Client: The target is an ATP-binding protein from Bacteroidota: MPNKMSLQFGASTENLPIIRHFVQTHLRPIVADSLKVNQITVAIEELCANSILHANKEDPEKELRLELRLQGHTLHIYLYDPAPPYDLHAYPQEPRLLRADTNRPGGFGIYLIRRLIDRIDIRRRKGGSSVYHLVKELAP

The starting antibody Fv, numbered sequentially along its heavy (H:) and light (L:) chains, is: VH: EVQLVQSGAEVKKPGSSVKVSCKASGYTFTDYMINWVRQAPGQGLEWMGEIDPNDGETFYAQKFQGRVTITADKSTSTAYMELSSLRSEDTAVYYCARESYRGTIYYGFDYWGQGTTVTVSS VL: DIQMTQSPSSLSASVGDRVTITCRISENIGGNLAWYQQKPGKAPKLLIYAASNLADGVPSRFSGSGSGTDFTLTISSLQPEDFATYYCQHDDDKSTTFGQGTKLEIK

Predicted starting complex, target first:
């Protein structure tokens, strides 16, 4: 059972600084490259912000859970979201969408995450909830 | 290689319970949901429920609500399905299957166990 | 309740034939549909996912099409190893439903 760290929070953007601190605090001891810590933190913060804003409509009664797990040199990141996945179908791998949407707040988060993270998978669970699973290889 | 290996055949009396195991290997167990599907002799496939092994969350088909319990043990990479109050119509082959989504694309049940025959007879 | 009806329920065909199996669904489900092959005594095997995508290791003679309520599995040139029962499957946020199956026989 490798390192497992978890944070539960309401769907409020007031929690983004707490999320950032949680991620940085737990990554710094295990990720030597500070640029990589920064990249992973940005990806996680963008994912959480889009879930808070778009999937859960900033309803603080909606509870999310962020989990970090290290298995060997592989970092696993899970966001448990009480809502169905927000609009990820609209922007799968379209560089021109990134250019068209660069002025929208949070509107191209999946493309940013895909550039900073090695894999993103989404489990759509019965009952309407979802789990975002990000994978980052930490070895050179 | 991805494998799901199930426990052996069982013969049960009406009113008893059966617990079938499904041991996963060749992938990270907590990354994929596990589903249970049964098939009565000469019949089609019938979905029973799902589990997310990462947090143990389950969702059961309404037909089986109250009789089925699906669990997962992360330390052994094993899922379990228990069916209680068995009747003769529960005689079937029981399958576990791994469910996959990639991004938002539904990949279906990409790997299946070999099946476990459960026979319910007096 | 979503109803899924496969047609035909059984089919006889010769090696080399083009075979078409349909799956009709009582509600518009978009493209979230899979096809499985099951040989006697064996577990089902995934053939097609998301209506039209070929699963890994599946021969290119298999193809899927359709959206909404009408979906089709096609085998362009039937081979002896293709004798099996074929199932369509729909998945949504409340249930997973299989069609009743189509048994494909030689001759």
């Amino acid at each position: 059972m490798p390192n497992k760290m978890s944070l539960q929070f309401g769907a409020s953007t007031e929690n983004l600084p707490i999320i950032r601190h949680f991620v940085q605090t737990h990554l710094r001891p295990i990720v030597a490259d500070s640029l990589k810590v920064n990249q992973i933190t940005v990806a996680i913060e963008e994912l959480c912000a889009n879930s808070i804003l778009h999937a859960n409509k900033e309803d603080p009664e909606k509870e999310l859970r962020l989990e970090l797990r290290l298995q060997g040199h592989t970092l696993h990141i899970y966001l448990y979201d009480p809502a169905p996945p927000y609009d990820l179908h609209a922007y799968p791998q379209e560089p021109r969408l990134l250019r068209a949407d660069t002025n929208r707040p949070g509107g191209f988060g999946i493309y940013l995450i895909r550039r900073l993270i090695d894999r993103i998978d989404i489990r759509r669970r019965k009952g309407g909830s979802s789990v975002y699973h990000l994978v980052k290889e930490l070895a050179p | 290689e991805v494998q799901l290996v199930q426990s052996g055949a069982e013969v049960k009396k009406p009113g008893s319970s059966v617990k079938v195991s499904c041991k996963a290997s060749g992938y990270t167990f907590t990354d994929y949901m596990i589903n249970w599907v049964r098939q009565a002799p000469g019949q089609g496939l019938e979905w029973m429920g799902e589990i997310d092994p990462n947090d143990g969350e389950t969702f059961y088909a309404q037909k089986f609500q109250g009789r089925v319990t699906i669990t997962a043990d992360k330390s052994t990479s094993t899922a379990y399905m228990e069916l209680s109050s068995l009747r003769s119509e529960d005689t079937a082959v029981y399958y576990c299957a791994r469910e996959s989504y990639r991004g938002t694309i539904y990949y279906g049940f990409d790997y299946w166990g070999q099946g476990t025959t459960v026979t319910v007879s007096s | 309740d979503i109803q899924m009806t496969q047609s035909p329920s059984s089919l006889s065909a010769s090696v080399g034939d083009r075979v078409t199996i349909t799956c009709r669904i009582s509600e518009n489900i978009g493209g979230n549909l899979a096809w499985y092959q099951q040989k006697p005594g064996k577990a089902p095997k995934l053939l097609i996912y998301a209506a039209s995508n070929l699963a890994d290791g599946v021969p290119s003679r298999f193809s899927g099409s359709g959206s909404g309520t009408d979906f089709t599995l096609t085998i362009s040139s039937l081979q002896p190893e293709d004798f099996a029962t074929y199932y369509c499957q729909h998945d949504d946020d409340k249930s997973t439903t299989f069609g009743q199956g189509t048994k494909l026989e030689i001759k």

Consultant: All structures and outcomes here are computed predictions, and none is confirmed by experiment.

Client: What does H:D55W do? The aspartate, in CDR-H2, forms a salt bridge with the target's R125.

Consultant: Predicted affinity is far lower, and the model finds no reliable pose. Losing the charge pair and adding a bulky ring could both contribute.

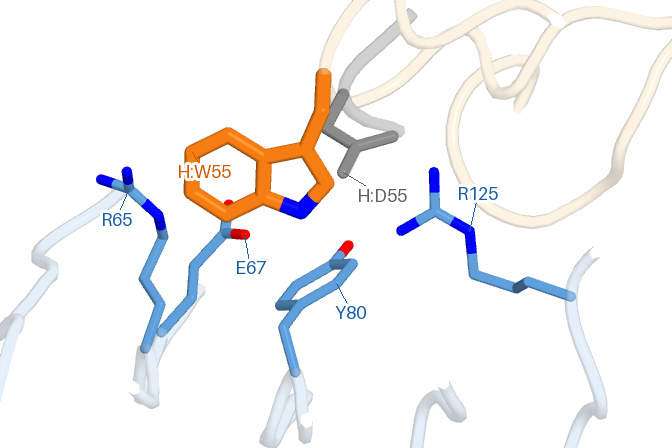
H:D55W is shown near target R65, E67, Y80 and R125, with the old side chain gray, the new one orange and target residues blue. The close-ups each come from a single predicted structure, whose polar contacts are dashed; the text counts only contacts that most of the models share.

Client: And H:T104H, in CDR-H3? The threonine rests against target L88, H89 and I122.

Consultant: Computed binding hardly moves. Histidine keeps only the I122 contact, and H:Y101 leaves target R124, so those lost contacts seem dispensable. The starting design remains the running best.

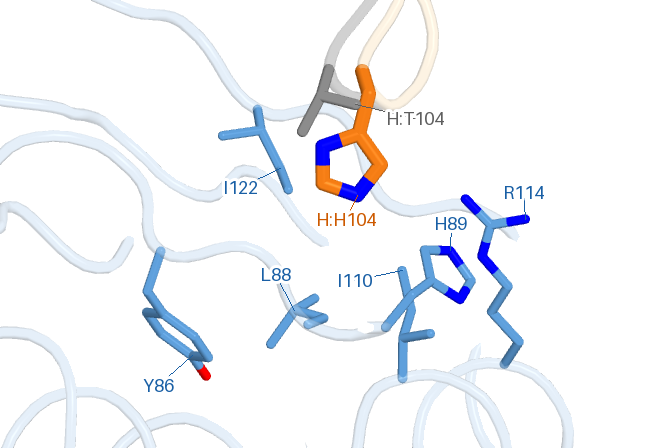
H:T104H is shown with target Y86, L88, H89, I110, R114 and I122.

Client: What about H:E50Q/H:T104Q? Besides that threonine, it replaces a CDR-H2 glutamate that lies against target K126, pairs with its charge and hydrogen-bonds to its backbone.

Consultant: The calculation favors this mutant, which becomes the running best. H:Q50 keeps those contacts except the salt bridge. H:Q104 touches target I122 and hydrogen-bonds to the loop backbone at Y86 and L88, while H:Y101 loses its packing on R124. Glutamine's reach may help, but neither substitution can be credited alone.

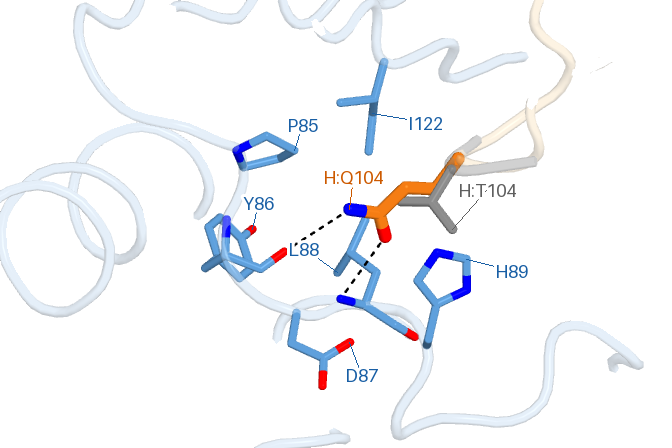
H:T104Q is shown with target P85, Y86, D87, L88, H89 and I122.

Client: On that background, CDR-H3's H:Y101 lies against target I122 and R123 and hydrogen-bonds to the R124 backbone. How does H:Y101W fare?

Consultant: Predicted affinity increases, so it is carried forward. Tryptophan gives up the hydrogen bond but packs against all three residues. Its broader ring probably covers this strand better.

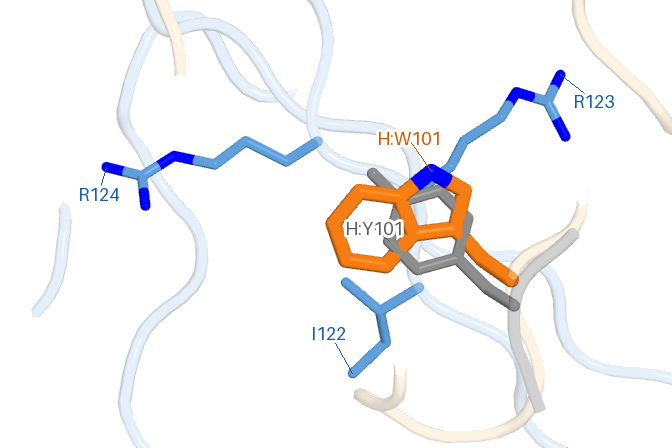
H:Y101W is shown with target I122, R123 and R124.

Client: What happens with H:D55Q? The aspartate now pairs with target R65 and R125 and touches Y80.

Consultant: Computed binding goes down sharply. Glutamine keeps only the Y80 contact, although H:N54 gains a hydrogen bond to target E67 and H:E57 a salt bridge to R125. Both replacements at H:55 remove the negative charge, suggesting that it matters beside these arginines.

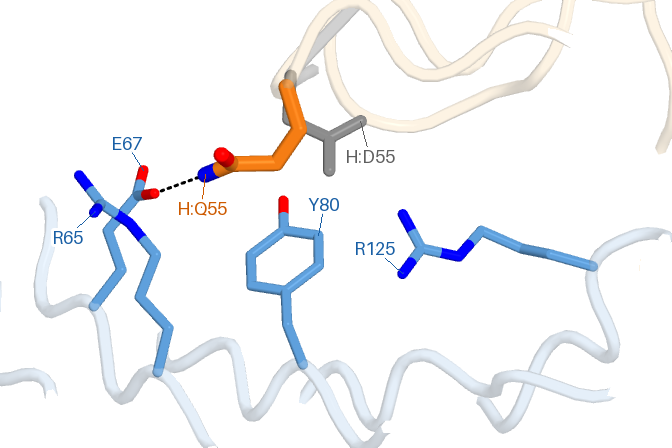
H:D55Q is shown with target R65, E67, Y80 and R125.

Client: How about H:R102N, in CDR-H3? The arginine bridges to target D121 but also sits near the positive R119.

Consultant: It ranks lower. Asparagine makes no lasting contact, H:W101 loses target I122, and H:Q104 loses its bond to the L88 backbone. The substitution may unsettle the surrounding loop.

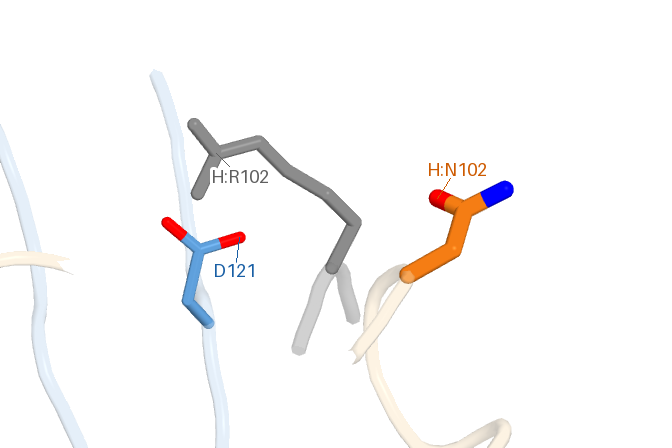
H:R102N is shown with target D121.

Client: And H:T28Q? That CDR-H1 threonine has no consistent contact with the target.

Consultant: Predicted affinity is essentially unchanged, and the threonine stays. Glutamine hydrogen-bonds to target Q71, but a peripheral bond may offer little over bonding to water.

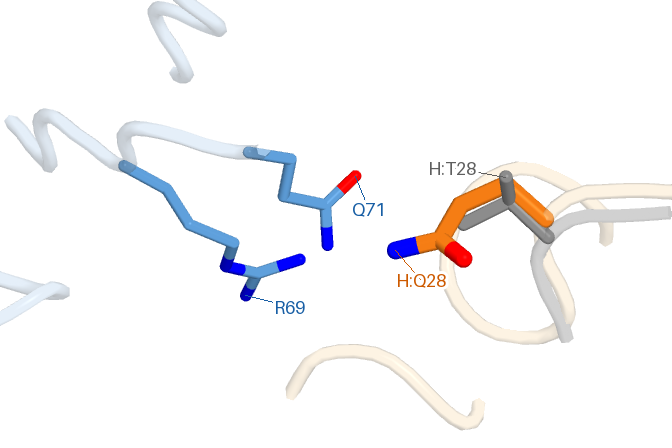
H:T28Q is shown with target R69 and Q71.

Client: What does H:R102K do to the arginine between target D121 and R119?

Consultant: It ranks about level, so arginine is kept. Lysine only grazes D121, suggesting that a firm salt bridge is unnecessary. The contacts don't fully explain why it outperforms asparagine.

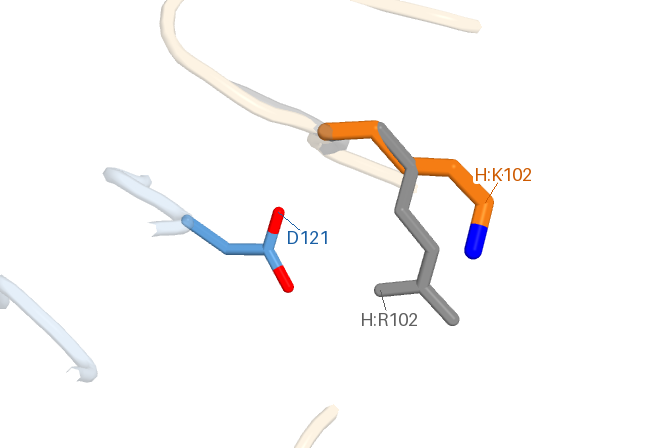
H:R102K is shown with target D121.

Client: Consider H:Q104F/L:D93E. The glutamine bonds to the target's Y86 and L88 backbone and touches I122, while the CDR-L3 aspartate makes a backbone-to-backbone bond with target G127.

Consultant: The calculation disfavors the pair. H:F104 trades its hydrogen bonds for packing against target L88, I110 and I122. L:E93 keeps the backbone bond and also touches G128. The lost bonds could be the cost, but either substitution may be responsible.

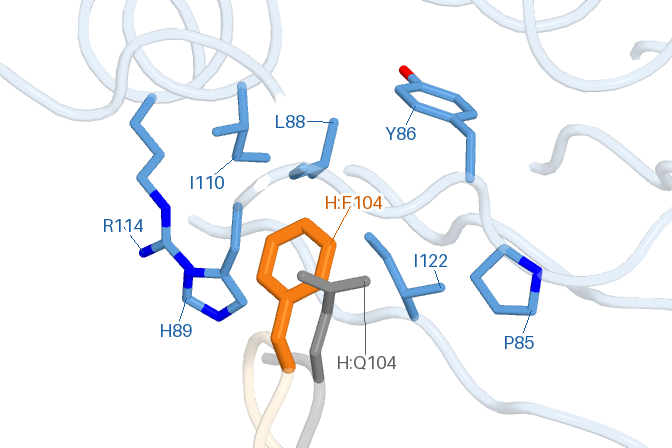
H:Q104F is shown with target P85, Y86, L88, H89, I110, R114 and I122.

Client: What about H:N54Y, in CDR-H2? The asparagine hydrogen-bonds to target R69 and Y80.

Consultant: Computed binding goes up, making this the running best. Tyrosine hydrogen-bonds to target E67 and lies against Y78 and V131. H:D31 gains packing on Y78 and H:E57 a salt bridge to R125, while H:D55 loses R65 and Y80. A ring with a polar tip plausibly suits this partly hydrophobic, partly charged sheet surface.

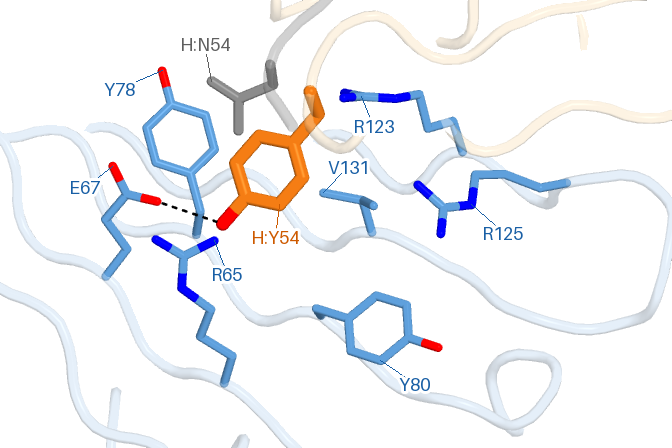
H:N54Y is shown with target R65, E67, Y78, Y80, R123, R125 and V131.

Client: And H:F59I? This CDR-H2 phenylalanine covers target K126 and G127.

Consultant: The mutant ranks far lower, with no dependable pose. A flat ring probably supports this target loop in a way that branched isoleucine cannot.

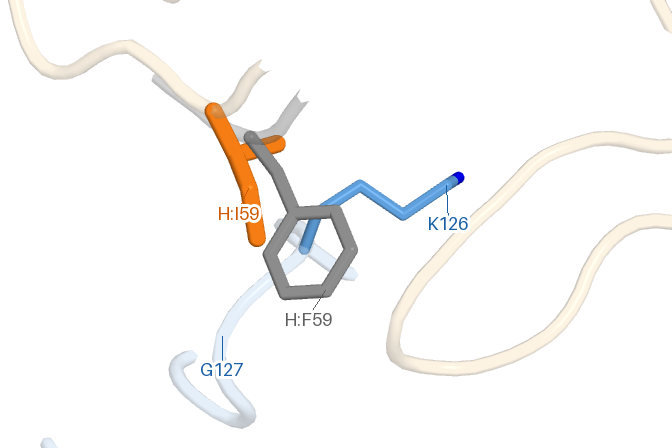
H:F59I is shown with target K126 and G127.

Client: How does H:M33F fare? The methionine, in CDR-H1, sits against target R123 and R125.

Consultant: Predicted affinity decreases greatly. Phenylalanine touches both arginines and R124, but H:T30 and H:D52 lose their bonds to R123, and H:Y54 shifts from target Y78 to Y80. The rigid ring seems to disturb a network that flexible methionine accommodates.

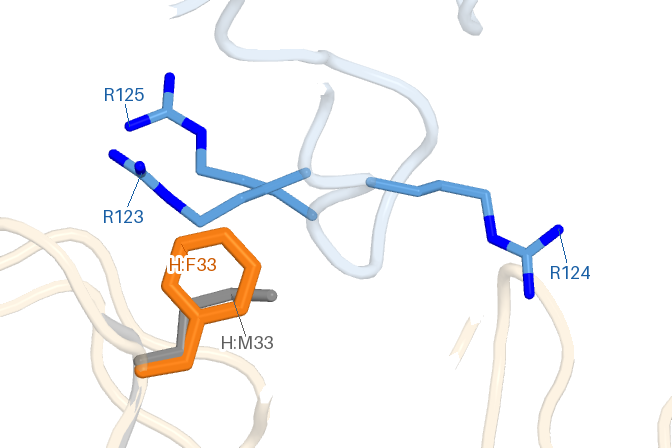
H:M33F is shown with target R123, R124 and R125.

Client: What about L:S95Y, where the CDR-L3 serine just brushes target K126?

Consultant: Computed binding goes down. Tyrosine makes equally little contact with K126, so the contacts leave the drop unexplained.

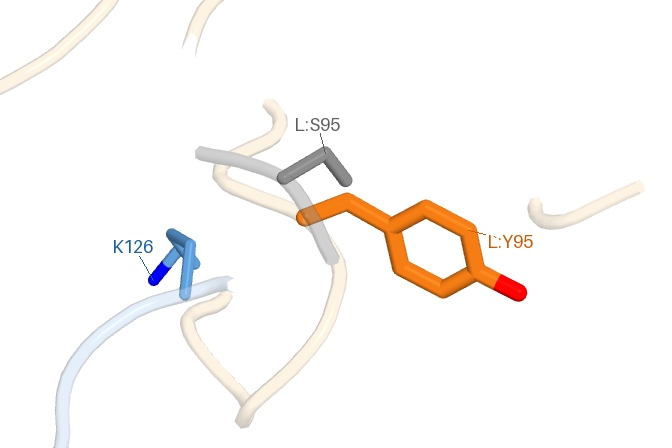
L:S95Y is shown with target K126.

Client: And H:D31F/H:D55S? H:D31, in CDR-H1, hydrogen-bonds to target Y78, touches Y78 and H133, and bonds to R123 through backbone. H:D55 pairs with target R125.

Consultant: This mutant is strongly disfavored by the calculation and yields no trustworthy pose. Given the earlier results, losing H:D55 could suffice, so the effect of H:D31F is unknown.

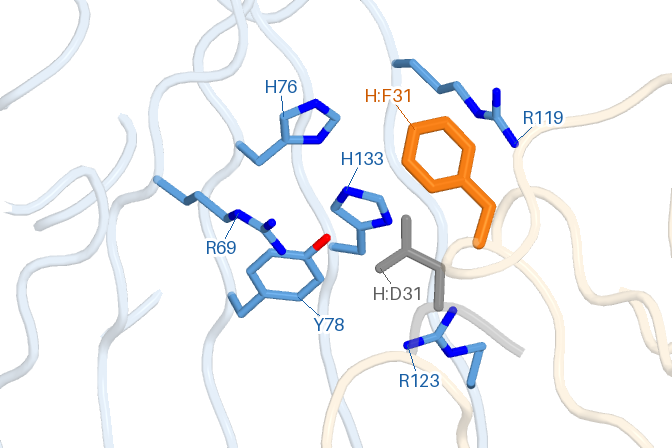
H:D31F is shown with target R69, H76, Y78, R119, R123 and H133.

Client: What does H:R102H/H:G103E do? The arginine pairs with target D121 near R119, and the neighboring CDR-H3 glycine bonds through its backbone to target I120, D121 and I122.

Consultant: Predicted affinity stays about the same, so neither is kept. H:H102 hydrogen-bonds to D121. H:E103 retains the backbone bonds to I120 and I122 and adds a salt bridge to target R114. The preserved backbone pairing may explain the tolerance, though opposing effects could also cancel.

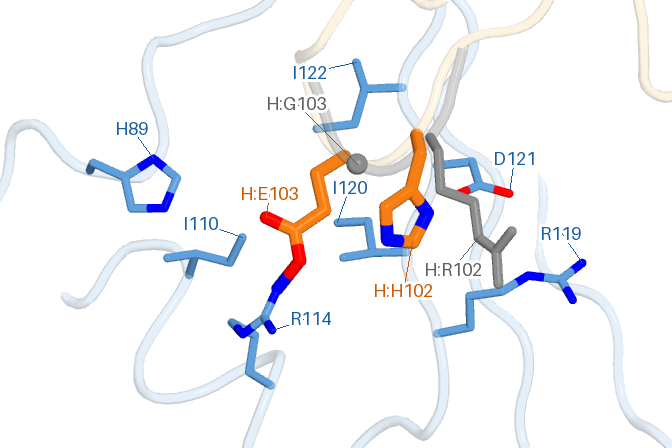
H:R102H/H:G103E is shown with target H89, I110, R114, R119, I120, D121 and I122.

Client: Which design is best overall?

Consultant: The one carrying H:E50Q/H:N54Y/H:Y101W/H:T104Q ranks far higher than the start and has a confidently predicted interface: VH: EVQLVQSGAEVKKPGSSVKVSCKASGYTFTDYMINWVRQAPGQGLEWMGQIDPYDGETFYAQKFQGRVTITADKSTSTAYMELSSLRSEDTAVYYCARESWRGQIYYGFDYWGQGTTVTVSS VL: DIQMTQSPSSLSASVGDRVTITCRISENIGGNLAWYQQKPGKAPKLLIYAASNLADGVPSRFSGSGSGTDFTLTISSLQPEDFATYYCQHDDDKSTTFGQGTKLEIK

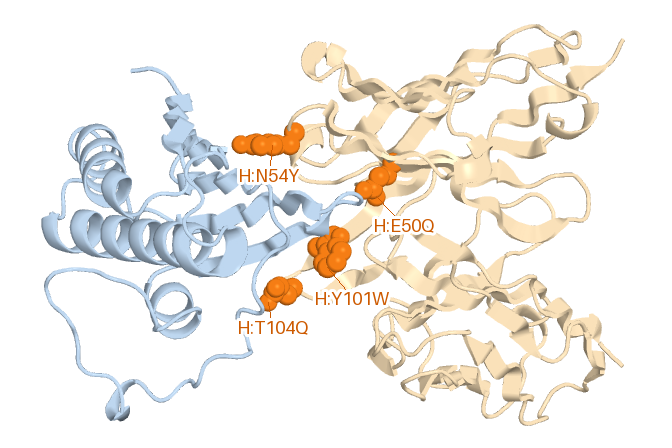
The whole final complex is shown with the target pale blue, the binder pale orange and side chains that differ from the start as orange spheres.

Client: So what does this target want from a binder?

Consultant: The predictions favor a close fit along the target's I120 to G127 stretch. Its R123 and R125 are met by acidic H:D52, H:D55 and H:E57, with flexible H:M33 alongside. Target K126 is held by H:W47, H:Q50, aromatic H:F59, acidic L:D91, L:D92 and L:T96, while H:G103 pairs with the strand's backbone. Many of these roles rest on modelled contacts alone.

The calculation also favors tryptophan at H:101 over target I122 to R124, and tyrosine at H:54 against target E67, Y78 and V131. Glutamines at H:50 and H:104 are favored as a pair. H:102 tolerates arginine or lysine.

The predictions argue against removing the charge at H:55 or the ring at H:59, and against phenylalanine at H:33, asparagine at H:102, tyrosine at L:95 and the H:Q104F/L:D93E pair. An extra contact does not by itself raise predicted affinity, especially when it disturbs those around target R123.